Client: Which surface of the target does the binder cover?

Consultant: The target is the head-tail adaptor protein from Mesorhizobium, possibly just one domain of it. The binder, a nanobody, covers a patch of strands and adjoining loops that mixes hydrophobic and charged side chains. All structures and effects here come from computation, with none measured by experiment.

Client: Here is the target: MTGAGDLDRRIELQSATINNSADYNEEVLTWATYASPWAKMEFHSSTESEASARQYAEMGLFFTIRWRPGVDPKHRLIFEDGTYEILGRPREIGRRQFLKLQARLIE

And the starting nanobody: EVQLVESGGGLVQAGESLRLSCAASGSISKNVIIGWYRQPPGKQREGVAAILSAGTTAYAESVKGRFAISKANAKNTVYLQMNSLRPEDTAVYYCKVLQRGRDYWGQGTQVTVSS

Computed backbone of the complex, before any changes:
């Protein structure tokens, strides 16, 4: 069970904007941080995976934050200079109390 | 590519300790997650512990307080210290490297804990 005192890691949530270079007519992604919430970091366990999801996707890190609207799987997550993609839709816990993000390191 | 060599498995009695090691070599990224997973007999593979490049660690609830993951200074070698072992810790233990969105798995090492 996640309580407020368990959110002891800082992450950045980022979204992308597409910009075109006028000189080269190509699309460039610009990422900007839109939130820097506190998070609980967890490593996936068999008990948790069997109850909540029937996927054999690779086990990775999960970050739980206080619930907020607008977190999208196309966004990304920064933690300790690592860049993570968000896997699947964020999972709501409780009645808009927490949001659980599955993250996979991409750089 | 990435090569992983695991060692340290074996047969022990409940309450004893074992130390597993995983040596990763090849093209290792600056940012990497190295972790341990296990597959108990007749069950699905489950995560045990992970360590990030910055040294931050994460554990499955079932092993918190008993297992400790650490990283050797000069090399991409990761250790799993397993204390107070129980029969339910019996499993094949696998090392995994995650970098640039790809998983690389070791061959596994058997850990058997008798009562």
């Amino acid at each position: 069970m996640t309580g407020a005192g368990d959110l002891d890691r800082r992450i950045e949530l980022q979204s992308a904007t597409i910009n075109n270079s006028a000189d080269y007519n190509e699309e460039v992604l610009t990422w900007a941080t839109y939130a820097s919430p506190w998070a609980k970091m967890e490593f996936h366990s068999s008990t948790e995976s069997e109850a909540s999801a029937r996927q054999y996707a690779e086990m990775g890190l999960f970050f739980t934050i206080r619930w907020r609207p607008g977190v999208d799987p196309k966004h990304r997550l920064i933690f300790e200079d690592g860049t993570y993609e968000i896997l699947g839709r964020p999972r709501e816990i409780g009645r808009r109390q927490f949001l659980k993000l599955q993250a996979r390191l991409i750089e | 590519e990435v090569q992983l060599v695991e060692s340290g498995g074996g047969l022990v009695q409940a309450g004893e300790s074992l130390r597993l090691s995983c040596a990763a070599s090849g093209s290792i990224s600056k940012n990497v997650i190295i972790g341990w997973y296990r597959q108990p007999p007749g069950k699905q593979r489950e995560g045990v512990a992970a360590i990030l490049s910055a040294g931050t660690t994460a554990y499955a609830e079932s092993v918190k307080g008993r297992f400790a993951i650490s990283k050797a200074n000069a090399k991409n070698t990761v250790y799993l210290q397993m204390n107070s072992l129980r029969p339910e810790d019996t499993a094949v233990y696998y090392c995994k490297v995650l970098q640039r969105g790809r998983d690389y798995w070791g061959q596994g090492t058997q850990v058997t804990v008798s009562s």

Numbering runs sequentially along each chain, without an antibody scheme. What does L52->F/A58->L in the binder's CDR2 do?

Consultant: It outperforms the start in silico and becomes the running best. F52 keeps leucine's contacts with target L61 and F79 and adds M41. L58 reaches target M41 and E42 as well as F43, which alanine already touches. The larger side chains probably cover this hydrophobic patch more fully, though their shares can't be separated.

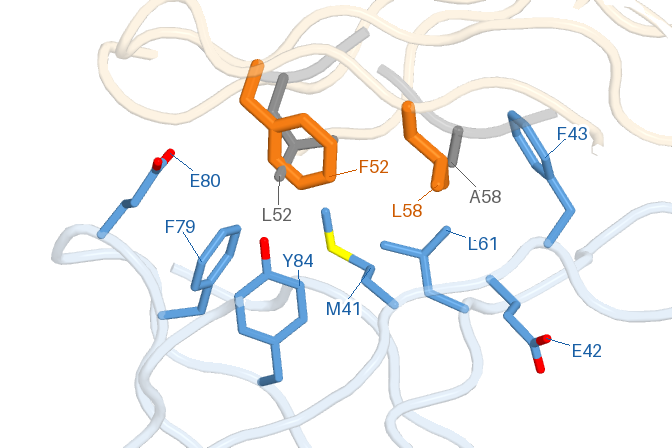
L52->F/A58->L near target M41, F43, L61 and F79, with old side chains gray, new ones orange and target residues blue. Throughout, dashed lines are the polar contacts of just the one model drawn; a bond that most other predictions lack is treated as absent in the text.

Client: And I33->Y in CDR1?

Consultant: That underperforms the running best in silico. Isoleucine packs against target Y84 and L105, while tyrosine keeps only L105. Binder N31 also loses its hold on target D81, L105 and E107, so the ring may unsettle its neighbor.

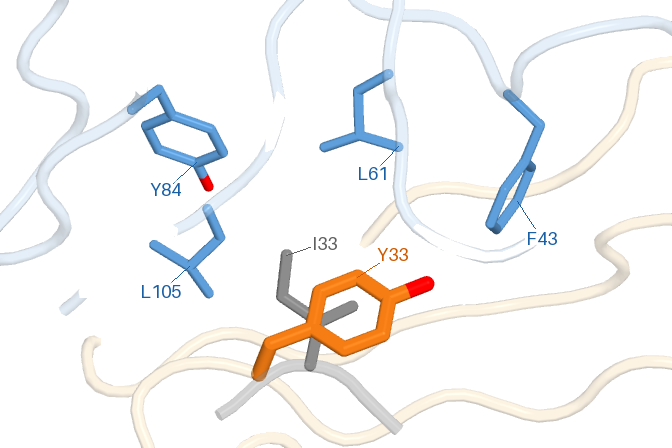
I33->Y beside target L61, Y84 and L105.

Client: What about T56->S in CDR2?

Consultant: It outperforms the running best in silico and is carried forward. Both hydroxyls hydrogen-bond to target E80, so the methyl group seems unnecessary. No contact is gained that would explain the improvement.

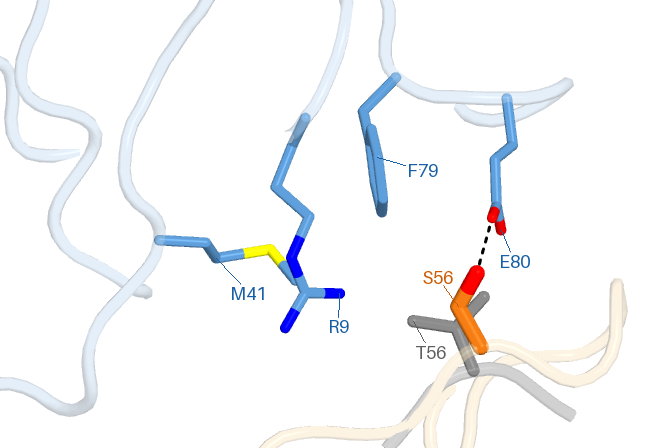
T56->S beside target M41, F79 and E80.

Client: How does F52->L/A54->G/S56->T/R100->S fare?

Consultant: In silico, it underperforms by a wide margin. L52 retains target F79 but lets go of M41 and L61, and G54 only grazes E80, against which alanine packs. T56 keeps its hydrogen bond and picks up target M41, while position 100 stays peripheral. Thinner CDR2 packing is a plausible cause.

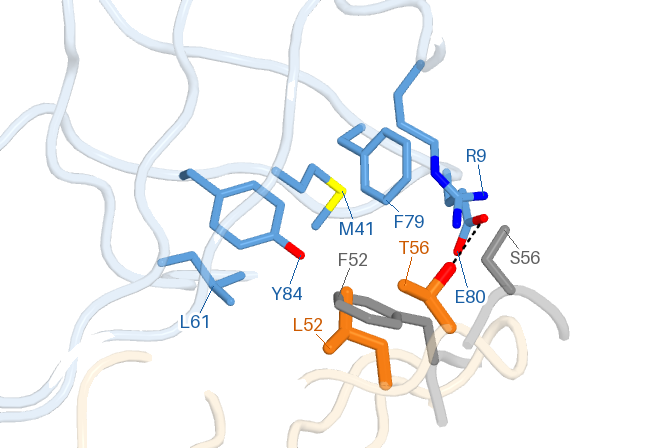
F52->L/S56->T near target M41, L61, F79 and E80.

Client: And T57->N/R100->Q/G101->L/D103->S, mostly in CDR3?

Consultant: This set underperforms in silico. N57 preserves the backbone hydrogen bond to target R9, and positions 100 and 103 have little contact to lose. L101 trades glycine's backbone bond with target L105 for packing on I106. Binder I33 and L98 also lose packing, so the cause is unclear.

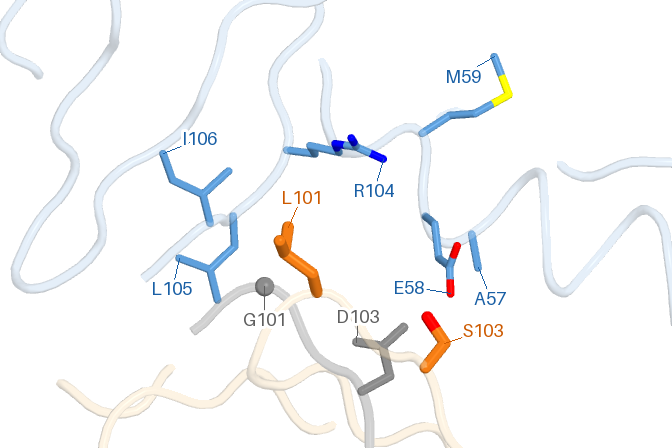
G101->L/D103->S near target E58, R104, L105 and I106.

Client: What comes of A50->N/S56->F/K96->R/R100->L?

Consultant: It underperforms heavily in silico. At framework-adjacent position 50, asparagine gives up alanine's packing on target F43. F56 lies against target R9, M41 and F79 but cannot hydrogen-bond to E80. R96 gains target M59, and L100 stays marginal. The added contacts apparently don't repay those losses.

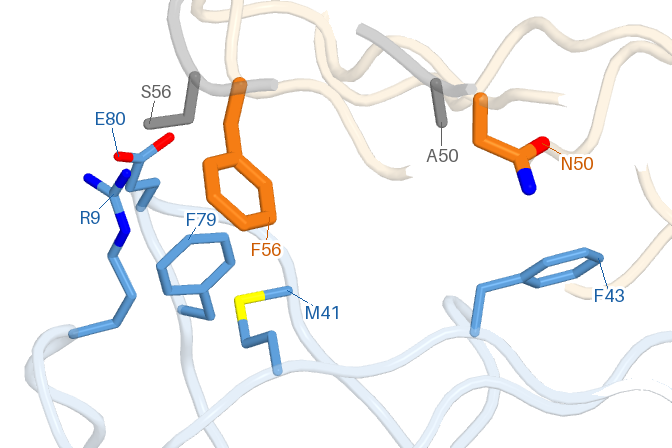
S56->F/A50->N near target R9, M41, F43, F79 and E80.

Client: And S56->F/L58->V?

Consultant: The pair underperforms severely in silico, and no reliable binding arrangement emerges. It removes the hydroxyl that bonds to target E80 and shortens the side chain spanning target M41 to F43. Either could matter.

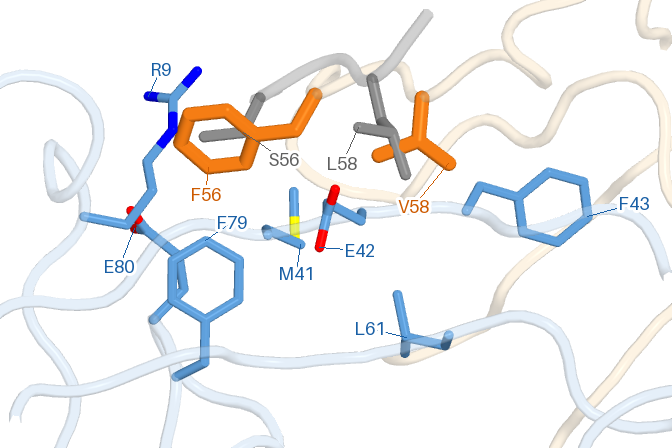
L58->V/S56->F near target M41, E42, F43 and E80.

Client: What about A54->P/S56->D/L58->Y/L98->S?

Consultant: It underperforms greatly in silico, and the binder shifts position. D56 forms a salt bridge with target R9 in place of the E80 bond, and P54 leaves E80 too. Y58 moves toward target H44 and M59, while S98 gives up leucine's packing on R104 and L105. Repulsion between binder D56 and target E80 may contribute.

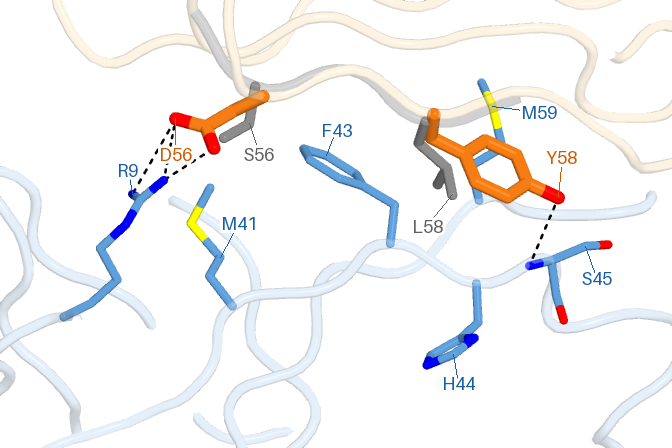
L58->Y/S56->D near target R9, M41, F43, H44 and M59, with the old binder laid onto the new pose.

Client: How about N31->H/I33->Y/T57->Y/L98->V?

Consultant: This combination outperforms in silico and becomes the running best. H31 keeps asparagine's hydrogen bond to the backbone of target D81 and adds packing there. Y33 now lies on target L61 and L105, and binder S53 gains a bond to D81. Y57 retains the backbone bond to target R9, while V98 largely withdraws from R104 and L105. Since I33->Y alone underperforms, its value may depend on its partners.

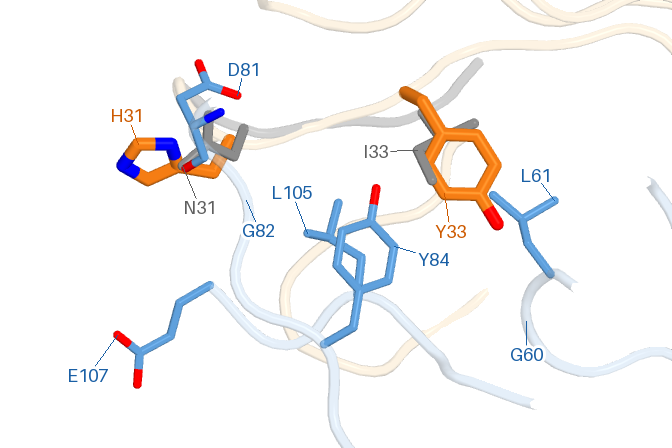
N31->H/I33->Y near target L61, D81, L105 and E107.

Client: And A54->G/G101->L?

Consultant: That underperforms sharply in silico, with a displaced binder. G54 swaps packing on target E80 for a backbone hydrogen bond. L101 touches target I106 but loses glycine's bonds to R104 and L105. Binder H31 also detaches from target D81 and E107, which may be the costlier loss.

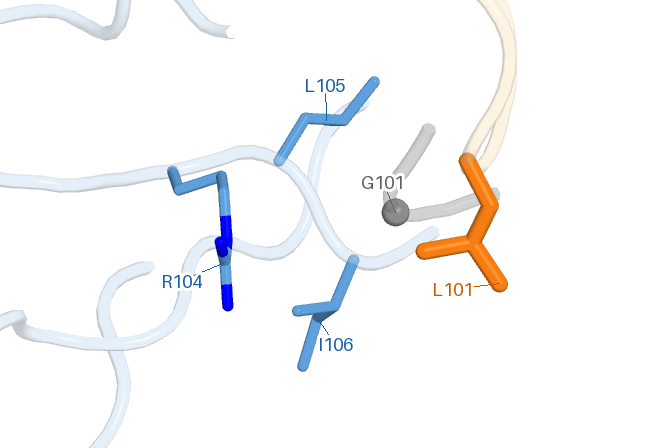
G101->L beside target R104, L105 and I106.

Client: What does L58->F do?

Consultant: It underperforms in silico. Both side chains touch target M41, E42 and F43, so the contacts don't explain it. A rigid ring may fit less comfortably than an aliphatic chain.

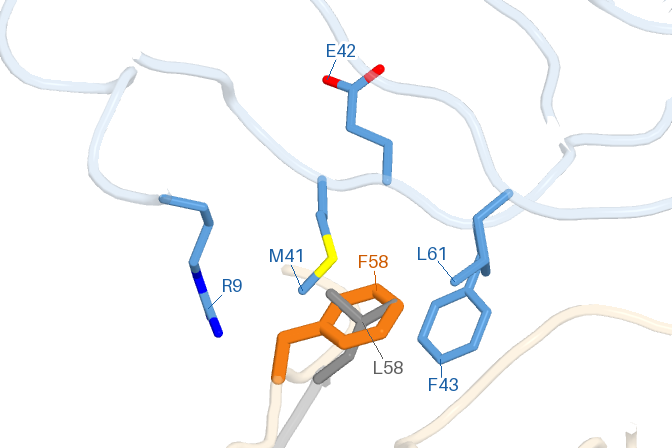
L58->F beside target M41, E42 and F43.

Client: And F52->L/S56->P/Y57->F/R100->K?

Consultant: In silico it underperforms drastically, with no trustworthy pose. It removes the ring on target M41, L61 and F79 and the hydroxyl at E80, and proline may distort CDR2. The other two substitutions look milder, but none is isolated.

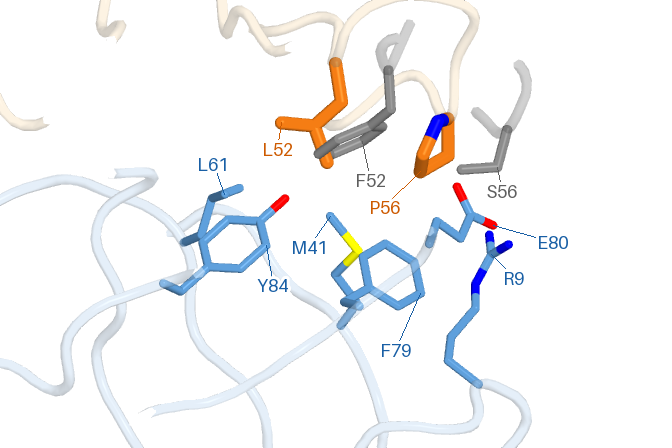
F52->L/S56->P near target M41, L61, F79 and E80.

Client: How does Y33->D/S56->G fare?

Consultant: It underperforms in silico. D33 hydrogen-bonds to target Y84 and still touches L105 but loses L61, and G56 has no hydroxyl for E80. A charge among hydrophobic residues and the missing bond could each be responsible.

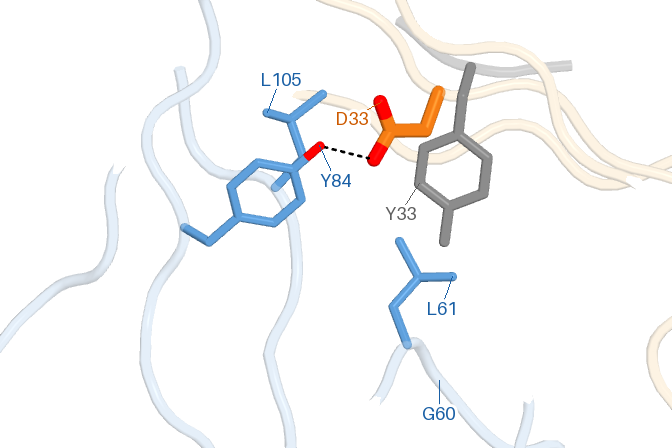
Y33->D beside target L61, Y84 and L105.

Client: What about V32->N/G101->L?

Consultant: It performs about level with the running best in silico and is not kept. Binder position 32 only brushes target L105 either way. L101 loses the backbone bonds to target R104 and L105, while binder V98 gains packing on L105. Those bonds therefore seem replaceable.

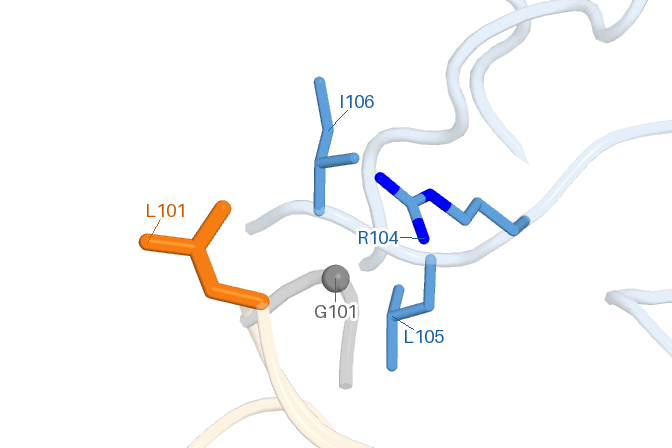
G101->L beside target R104, L105 and I106.

Client: And V32->N/S53->Q?

Consultant: This pair underperforms by a long way in silico. N32 packs on target L105, but Q53 loses serine's bond to D81, and binder H31 comes away from D81 and E107. Because V32->N is tolerated in the previous trial, the longer glutamine is the likelier cause.

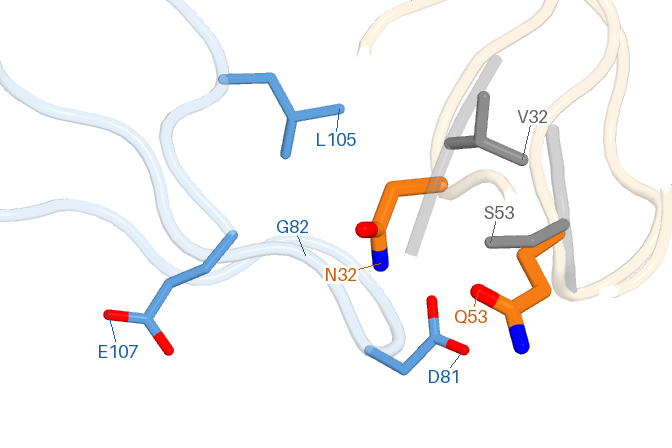
V32->N/S53->Q near target D81, L105 and E107.

Client: What happens with L58->M?

Consultant: It roughly matches the running best in silico, so leucine stays. Methionine keeps target M41, E42 and F43 and adds L61 without evident benefit. Either aliphatic chain seems to suit the site.

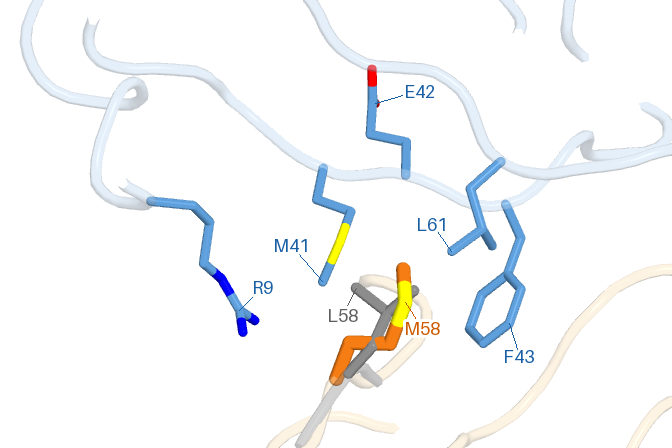
L58->M beside target M41, E42, F43 and L61.

Client: And L58->F/Y59->G?

Consultant: It underperforms substantially in silico. F58 adds target L61 to leucine's contacts, G59 loses tyrosine's light touch on F43, and binder S53 loses its bond to D81. The drop exceeds that of L58->F alone, suggesting that binder Y59 helps hold CDR2 in shape.

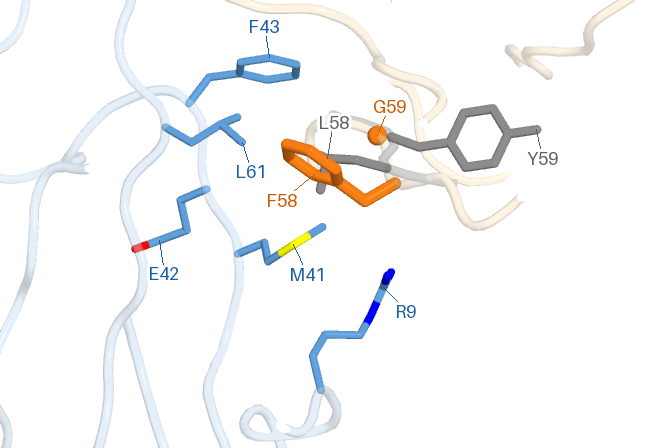
L58->F/Y59->G near target M41, E42, F43 and L61.

Client: How about Y33->N/A54->I/Y57->L/L58->F?

Consultant: It underperforms badly in silico, with no dependable pose to inspect. It removes the ring on target L61 and L105, adds bulk beside E80, alters the residue bonded to R9 and repeats the unfavorable binder F58. The blame can't be apportioned.

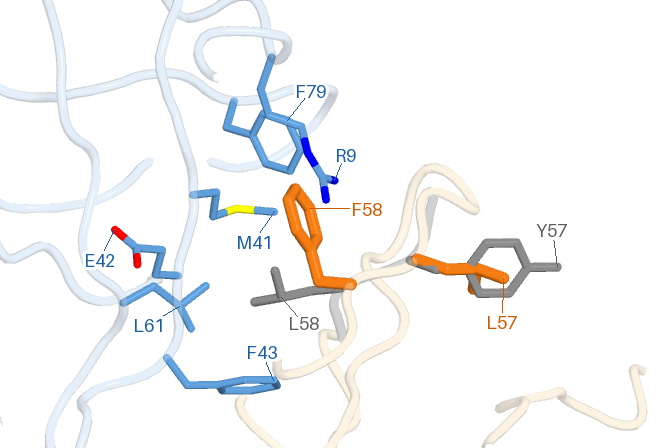
L58->F/Y57->L near target R9, M41, E42 and F43, with the variant laid onto the earlier design's pose.

Client: Which design is best overall?

Consultant: The one carrying N31->H/I33->Y/L52->F/T56->S/T57->Y/A58->L/L98->V. It far outperforms the start in silico, with a confidently predicted interface.

Its sequence is: EVQLVESGGGLVQAGESLRLSCAASGSISKHVYIGWYRQPPGKQREGVAAIFSAGSYLYAESVKGRFAISKANAKNTVYLQMNSLRPEDTAVYYCKVVQRGRDYWGQGTQVTVSS

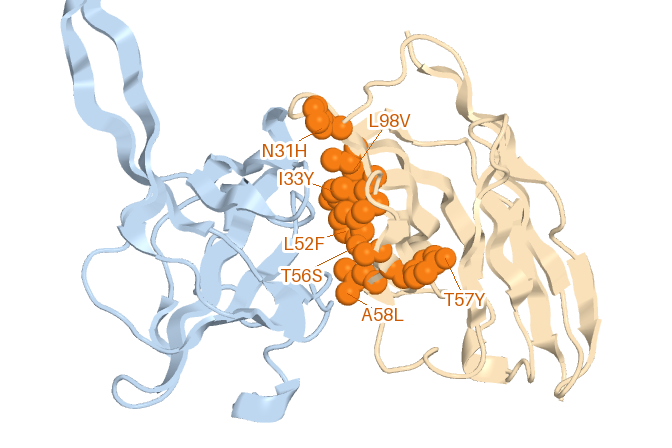
The whole final complex, with the target pale blue, the binder pale orange and side chains that differ from the start as orange spheres.

Client: So what does this target want from a binder?

Consultant: The predictions favor hydrophobic cover over target M41, F43, L61 and F79, supplied by an aromatic ring at binder 52 and leucine or methionine at 58, with A50 and framework Y37 against F43. At target E80 and D81, they favor small binder side chains: serines at 53 and 56 for hydrogen bonds, and alanine at 54 for packing. Binder H31 and Y33 cover target D81, E107, L61 and L105, though the tyrosine is favored only in combination. The backbone bonds from binder G101 appear more negotiable.

The predictions disfavor phenylalanine at binder 58 and, on evidence from combined substitutions, shrinking 52 or 59, lengthening 53, replacing A54 or losing the hydroxyl at 56.